Side-chain replacements in an antibody Fv against a Pseudomonas lipoprotein

The target, a lipoprotein from Pseudomonas: MTESKHWTATQTDTLLRVEATVTVANPGVTPLLVPSRIQDKSSNLNLDLVLEQEDGIHLAVMTDKPVVFEKDFGYPVRLVVVLHDGKAIETLRVNAQH

The starting Fv, numbered sequentially along each chain: VH: QVQLQESGPGLVAPSQSLSITCTVSGFSLTRYNVNWVRQPPGKGLEWLGMIWSDGSTSYNSALKSRLSISKDNSKSQVFLKMNSLHTDDTARYYCARFSITSDSYWGQGTTVTVSS VL: DIVLTQSPASLSASVGETVTITCRASGNLRRRVAWYQQKQGKSPQLLVYYTSFLHDGVPSRFSGSGSGTQYSLKINSLQPDDFGSYYCQHLKPPITFGGGTKLEIK

Modelled complex:
């Protein structure tokens, strides 16, 4: 199972930034956050956590990697839901900053 | 709001050097990469290179010997220099901030004509 | 390193028709593909990022799809404002663009 920690969601002026650390199965895995196809009525933004495996041989060593999503919104974003394989893994309240 | 704006010389003689400045606002150059792209009249888009947030650079391999990208983080400016200009370097030059997973932002571009 | 072959290079179509533009790559793009529309004299405008996600404000008649080395932009029910040039873009440095598709009114 994919583990993740240190989730934060912050909006500075218009810029929303969502960050975390994701534990991946080997160093050749890159985590990405993308807007989800699945949106629910209770959230301002759903993101999918996607894990991309690079080609080649990689040591089977669990590795922590940062993941970041950034986008400008013309309105306050209040809630971010992070999905992985269709399942919600985090619900984040957005901290507003100036 | 994120904005990029190019400022360049307009007309430059062959064999001389081109210098273009990209001024950015709404984001920090210490956190984002900036790319350079050109478009000759009536032709497609050609990536020239980029400067990473940490100051390292990557270049189009066909043009690498003539290109230099640098920046001043405190002035929010990115600089493109191209040496040994040919008339084929006539193009609209853009700076841009790209993202794999979100929006990309382009300047309006500045036209550079290389002619005697 | 990666070459993008975009087809067709030009296309004439009527309002209301459906068109598909393809972008074929010399290597696996891992869905890191964007599509742009460009009107004459303007900067490229983002339509699609990460293969299939629409930029805010882009009409739902635009759609992107693909995986591996083959990607497509589909435009349903063409409108007058859709005529212009279209480019695919691969987002891993060295960044590359397709050669473009000029979409003209028939």

All structures here are computed rather than measured, as is every verdict on whether a replacement strengthens, weakens or preserves binding.

1. Of the starting design and the heavy Y32→H/light Y50→I/light D56→Y candidate, the better predicted binder is the starting design, by far. There, heavy Y32 hydrogen-bonds to target E70, light Y50 lies against target L32 and V34 while hydrogen-bonding to E52, and light D56 forms a salt bridge with target K71. The candidate cannot be placed reliably on the target, so no single replacement can be blamed. The starting design remains the running best.

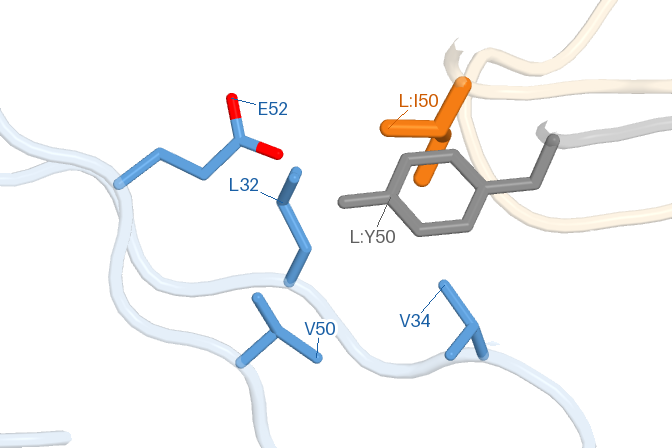
Light Y50→I near target L32, V34, V50 and E52, with the old side chain gray, the new one orange and the target residues blue. Here and below, any dashes link polar atoms that lie close in one sampled model; the discussion ignores those that don't recur across predictions.

2. Swapped into the running best, heavy Y32→R/light F53→Y/light D56→E leaves predicted binding about the same and is not kept. Heavy R32 forms a salt bridge with target E70, and light Y53 gains a hydrogen bond to target D48 while leaving R37. However, light E56 makes no lasting contact with target K71, and light R30 loses its hydrogen bond to the target Q53 backbone. Gains and losses may cancel.

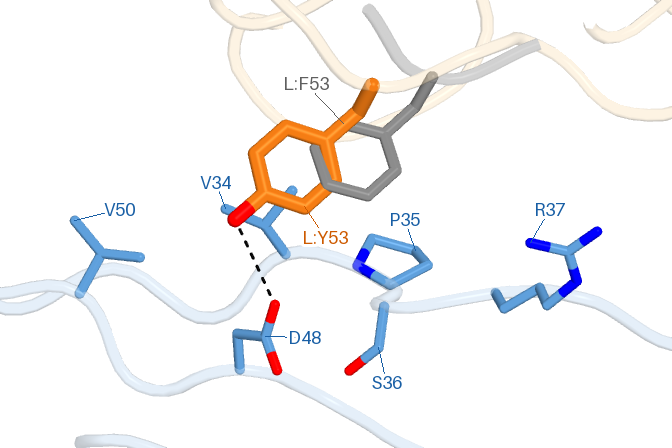
Light F53→Y near target V34, P35, S36, R37 and D48.

3. Modeling suggests that, with light F53→I, the binder gains a great deal of affinity. The phenylalanine spreads over target V34, P35, S36 and R37, whereas isoleucine rests on P35 alone. A compact, branched side chain may fit this spot more comfortably than a ring, though the reduced contact does not itself explain the gain. This candidate becomes the running best.

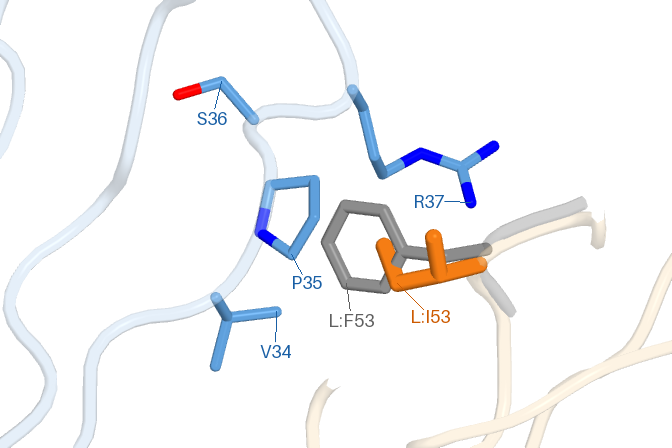
Light F53→I beside target V34, P35, S36 and R37.

4. The binder bearing light L29→V/R30→K/L91→N is predicted to hold the target better than the running best. Light R30 only grazes target E52, Q53 and E54 in the running best, while the lysine forms a salt bridge with target D55. Light positions 29 and 91 have no lasting target contact before or after. The charge pair may help, but so may changes in loop shape. All three replacements are carried forward.

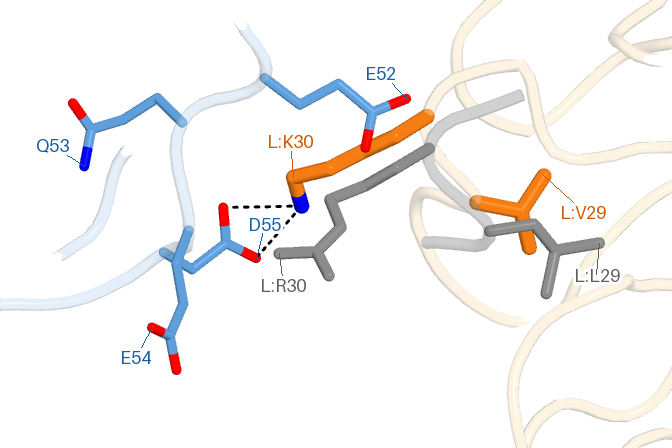
Light R30→K and L29→V near target E52, Q53, E54 and D55.

5. Between the running best and the light D56→S candidate, the stronger modeled binder is the running best, which stays. Serine still hydrogen-bonds to target K71, but lacks the negative charge that lets aspartate form a salt bridge. A neutral partner appears to serve this lysine less well.

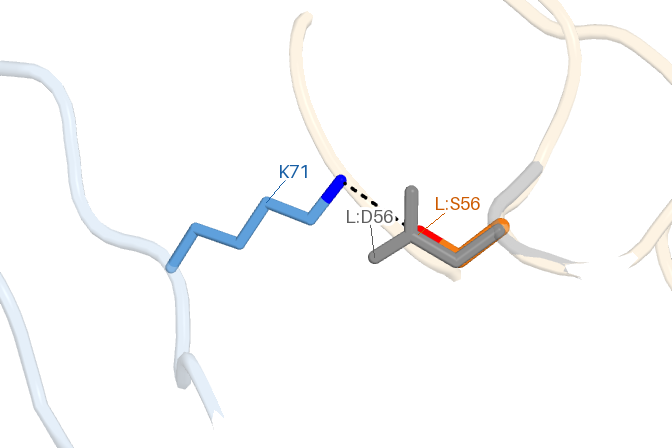
Light D56→S beside target K71.

6. Introduced into the running best, heavy D103→L/light I53→A/light D56→S severely impairs predicted binding and is dropped. No dependable complex emerges. Beforehand, heavy D103 brushes target K71, light D56 pairs with that lysine, and light I53 covers target V34 and P35. The serine is already unfavorable alone, and removing another nearby acid or trimming the hydrophobic contact may add to the cost.

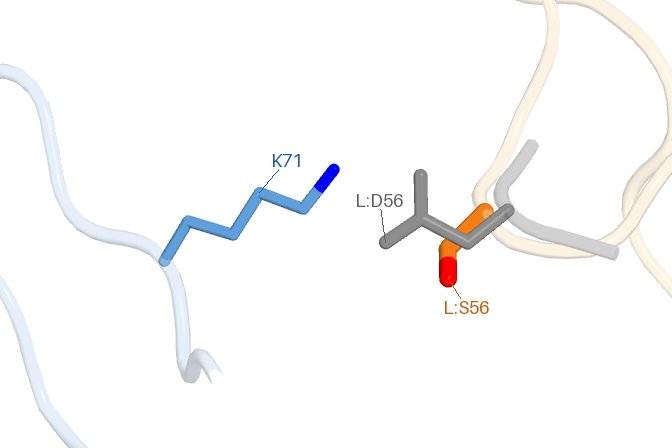
Light D56→S near target K71, with the candidate laid onto the earlier design's pose.

7. With heavy Y32→W/light Y50→K/light S52→T, the binder is computed to lose much of its affinity, and the running best stands. The original residues supply heavy Y32's hydrogen bond to target E70, light Y50's contacts with target L32, V34 and E52, and light S52's contact with target R37. Lysine could in principle pair with target E52, but is a poor substitute for a ring on a hydrophobic surface. With no trustworthy placement of the candidate, the cause stays open.

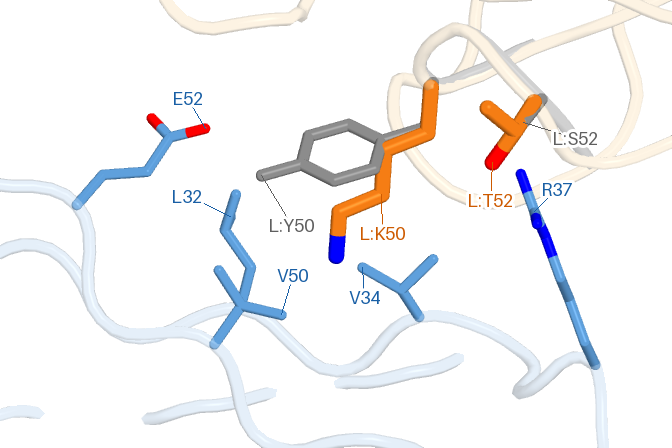
Light Y50→K and S52→T overlaid on the earlier design's pose, near target L32, V34, R37, V50 and E52.

8. The binder carrying light D56→Y is expected to stick far less well than the running best, and is set aside. The salt bridge to target K71 disappears, and the tyrosine finds no steady partner. Heavy D103 now pairs with that lysine and light K30 hydrogen-bonds to the target Q53 backbone, yet neither compensates. Candidate 2 tolerates glutamate at light 56 without the bridge, albeit alongside other replacements, so negative charge here may matter beyond the direct contact.

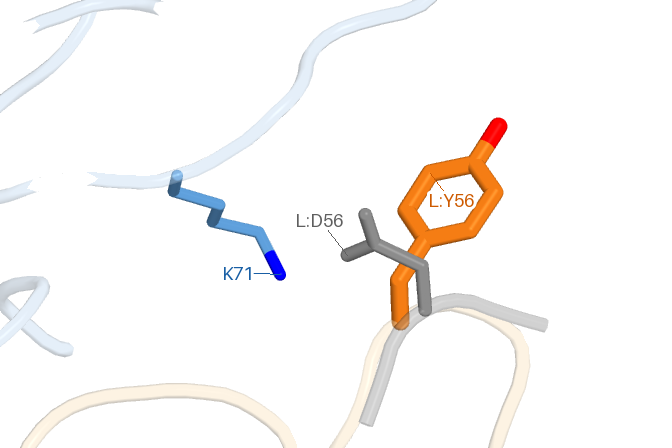
Light D56→Y beside target K71.

9. Of the running best and the heavy R31→D/heavy Y32→I/light I53→P candidate, the running best is much the better predicted binder and is retained. Aspartate removes the positive charge that heavy R31 holds near target R17, but makes no contact of its own. Heavy I32 loses the hydrogen bond to target E70, and light P53 keeps target V34 but leaves P35. Proline may also distort its loop. A new contact between heavy F27 and target L15 does not rescue the set.

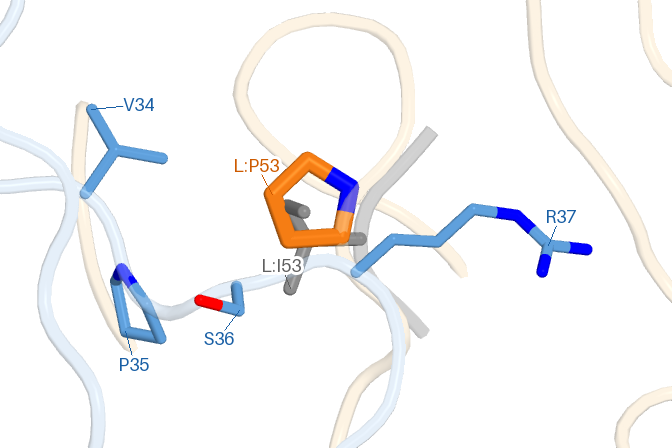
Light I53→P near target V34, P35, S36 and R37.

10. Placed in the running best, light S52→D makes little difference to predicted binding and is not adopted. Serine already lies against target R37, and aspartate keeps that contact while adding a salt bridge. The attraction may only repay the cost of taking water away from the charges, as is common at protein surfaces.

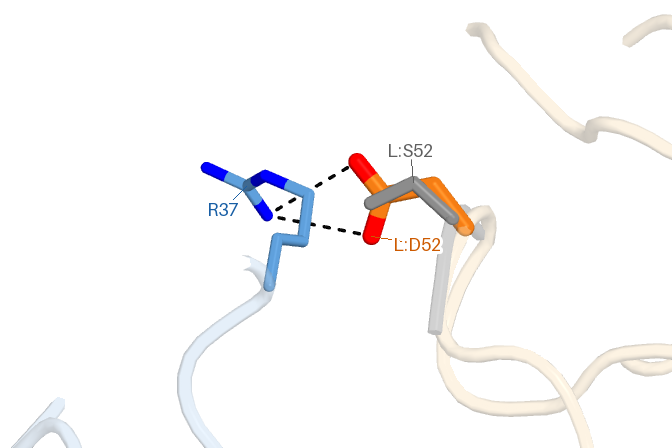
Light S52→D beside target R37.

11. Modeling indicates that heavy R31→E/heavy T101→L/light Y50→V costs the binder a great deal of affinity, so none is kept. Glutamate might be expected to suit target R17 better than heavy R31 does. However, heavy T101 nestles against target L32, L33 and V34, where leucine may be too bulky, and valine has neither the reach of light Y50 nor its hydroxyl for target E52. The candidate's position is too uncertain to separate these effects.

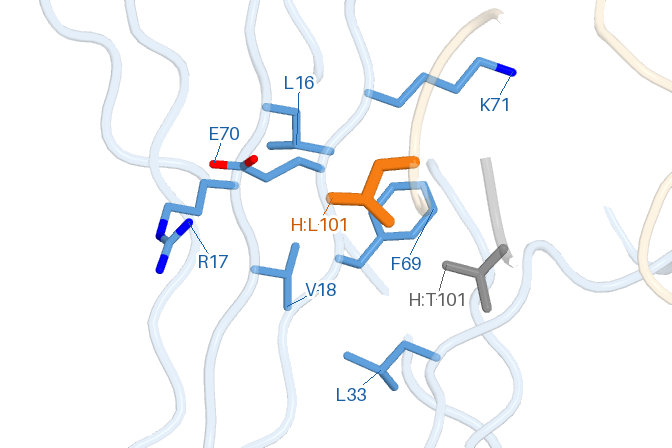
Heavy T101→L overlaid on the earlier design's pose, near target residues including R17, L33, F69 and E70.

12. The binder with heavy Y105→T is predicted to attach more weakly than the running best, so the tyrosine stays. Heavy Y105 only skims target D72, and the shorter threonine has no steady target contact. So faint a contact hardly explains the loss; the ring may also support the antibody's own loop structure.

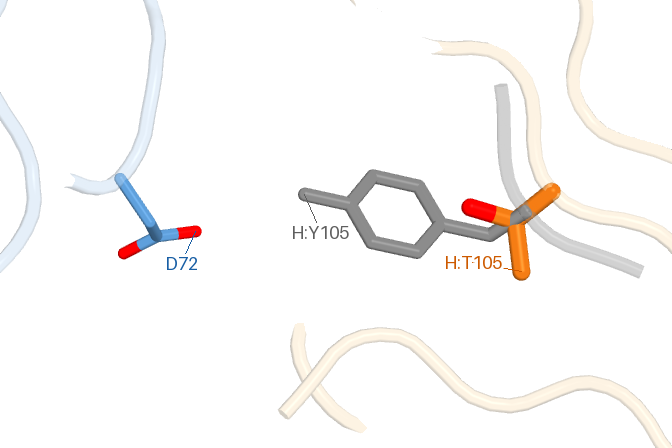
Heavy Y105→T beside target D72.

13. Between the running best and the heavy D54→G/I100→V/T101→N candidate, the better predicted binder is the candidate, which takes over. Heavy T101 rests against target L32, L33 and V34. Asparagine keeps the V34 contact and hydrogen-bonds to the target backbone at L33 and V68, a role suited to an amide that both donates and accepts. Heavy 100 only grazes target L32 either way, and heavy 54 has no steady contact. The asparagine is a plausible source of the gain, but is not tested alone.

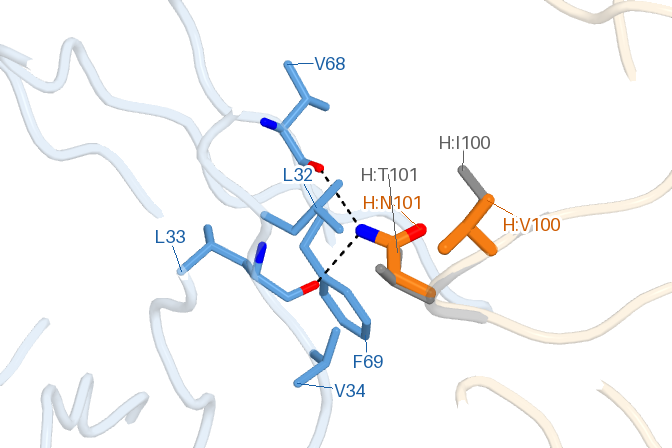
Heavy T101→N and I100→V near target L32, L33, V34, V68 and F69.

14. Swapped into the new running best, light S52→D leaves computed binding essentially unchanged and is again passed over. Both serine and aspartate lean on target R37, this time without a salt bridge. In two backgrounds, then, placing an acid beside this arginine brings no clear benefit.

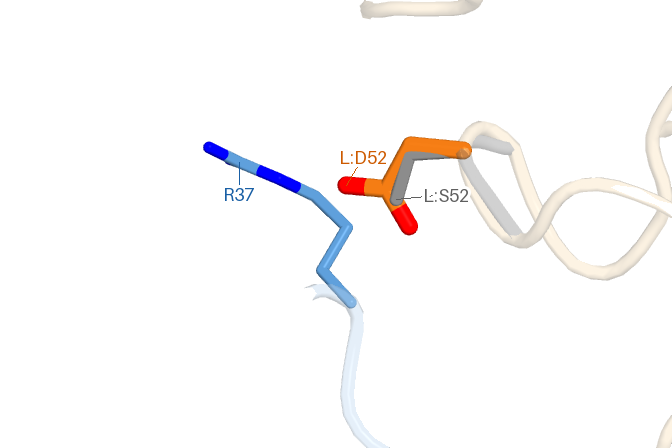
Light S52→D next to target R37.

15. Upon light S52→Y, the binder roughly retains its modeled affinity, and the running best is unchanged. Tyrosine lies against target R37 as serine does, while light K30 picks up a contact with target E52. Light position 52 seems to have room for a large ring without gaining from it.

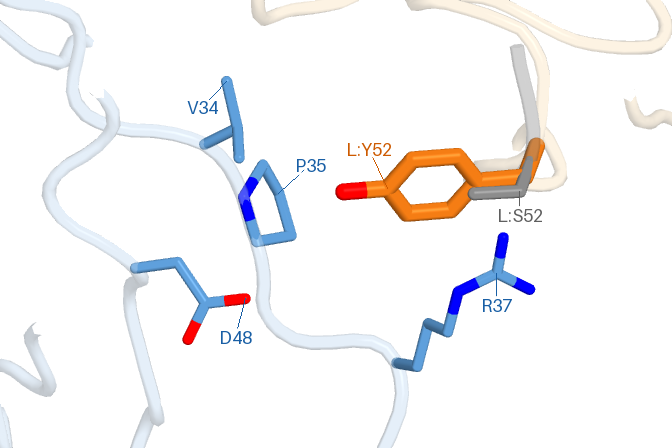
Light S52→Y near target V34, P35, R37 and D48.

16. The binder bearing light R32→F/I53→M/D56→Q is predicted to grip far more weakly than the running best, and is discarded. Light R32 gives up its salt bridge with target E52 for a ring lying against target L32 and E52. Methionine keeps the isoleucine's contact with target P35 but not R37, and glutamine fails to engage target K71. Losing both charge pairs probably hurts, in line with the single replacements at light 56.

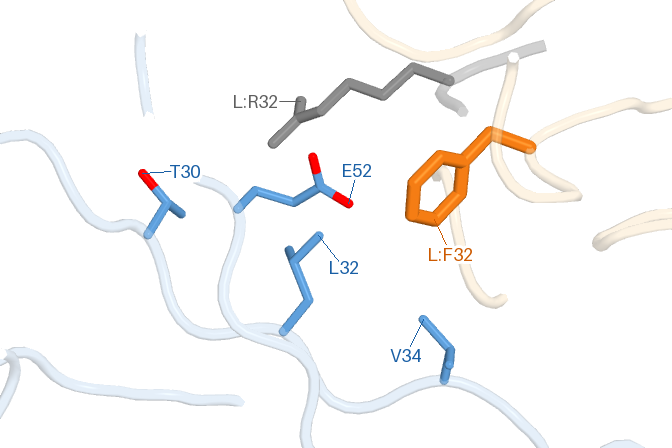
Light R32→F near target T30, L32, V34 and E52.

17. Of the running best and the light Y50→P candidate, the stronger predicted binder by a wide margin is the running best, which is kept. Light Y50 covers target L32, V34 and V50 and hydrogen-bonds to E52, whereas the proline candidate has no reliable bound arrangement. This replacement isolates the position, although proline may harm the loop's backbone as well as remove the ring and hydroxyl.

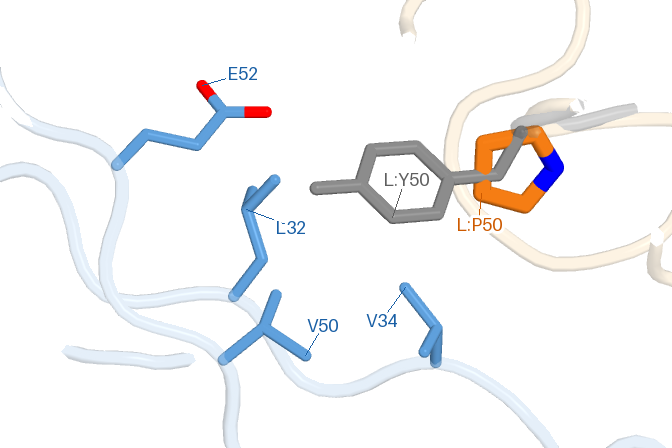
Light Y50→P overlaid on the earlier design's pose, near target L32, V34, V50 and E52.

18. Introduced into the running best, light K30→N has little effect on predicted binding and is not taken up. The salt bridge with target D55 is lost, and asparagine only brushes target E52, Q53 and E54. That bridge therefore seems dispensable here, a caution against crediting it with the gain in candidate 4.

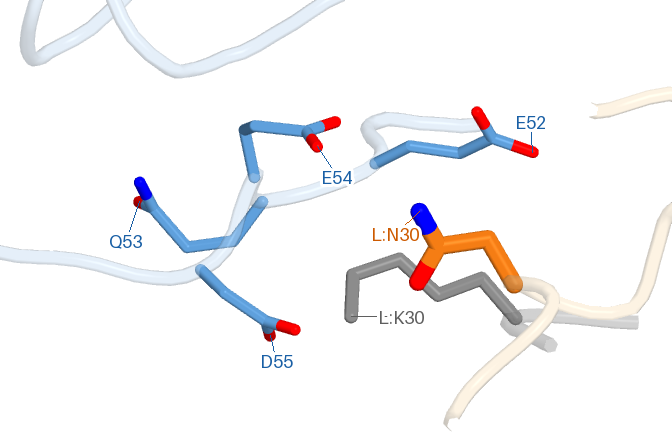
Light K30→N near target E52, Q53, E54 and D55.

The best design overall is candidate 13, which is predicted to bind far better than the start. It carries heavy D54→G/I100→V/T101→N and light L29→V/R30→K/F53→I/L91→N.

Its sequence: VH: QVQLQESGPGLVAPSQSLSITCTVSGFSLTRYNVNWVRQPPGKGLEWLGMIWSGGSTSYNSALKSRLSISKDNSKSQVFLKMNSLHTDDTARYYCARFSVNSDSYWGQGTTVTVSS VL: DIVLTQSPASLSASVGETVTITCRASGNVKRRVAWYQQKQGKSPQLLVYYTSILHDGVPSRFSGSGSGTQYSLKINSLQPDDFGSYYCQHNKPPITFGGGTKLEIK

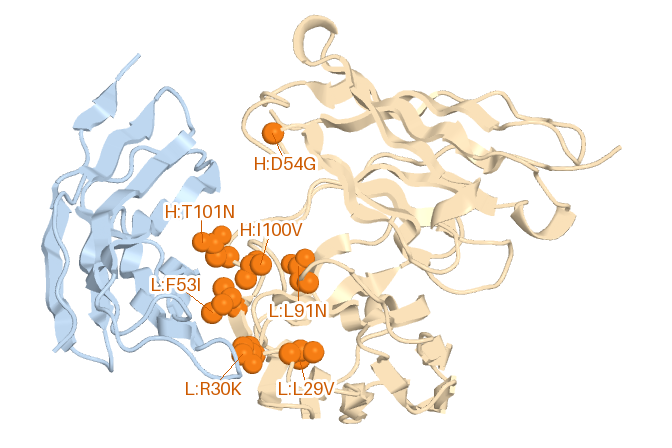
The whole final complex, with the target pale blue, the binder pale orange and the side chains that differ from the start as orange spheres.

The predictions favor a binder that covers the target's hydrophobic strand residues L32, V34 and P35 and meets the surrounding polar groups. Light 50 is best left as tyrosine, with its ring on that patch and its hydroxyl at target E52, while light Y49 rests on target P35. At light 53, compact isoleucine is strongly preferred to phenylalanine, the only gain traced to a single replacement. Light 56 favors aspartate opposite target K71.

Other preferences are less firmly established. Asparagine at heavy 101 and serine at heavy 102 hydrogen-bond to the target backbone, heavy R31 and Y32 engage target E70, and light R32 supplies a positive partner for target E52. Heavy 105 favors tyrosine over threonine despite little contact. Light 52 accepts serine, aspartate or tyrosine, and light 30 accepts lysine or asparagine.

The predictions argue against a neutral residue at light 56 and proline at light 50. Combinations that remove the light Y50 ring or put alanine or proline at light 53 also fare badly. Nor do they reward contact for its own sake: a broader side chain or an extra salt bridge does not necessarily improve predicted binding to this target.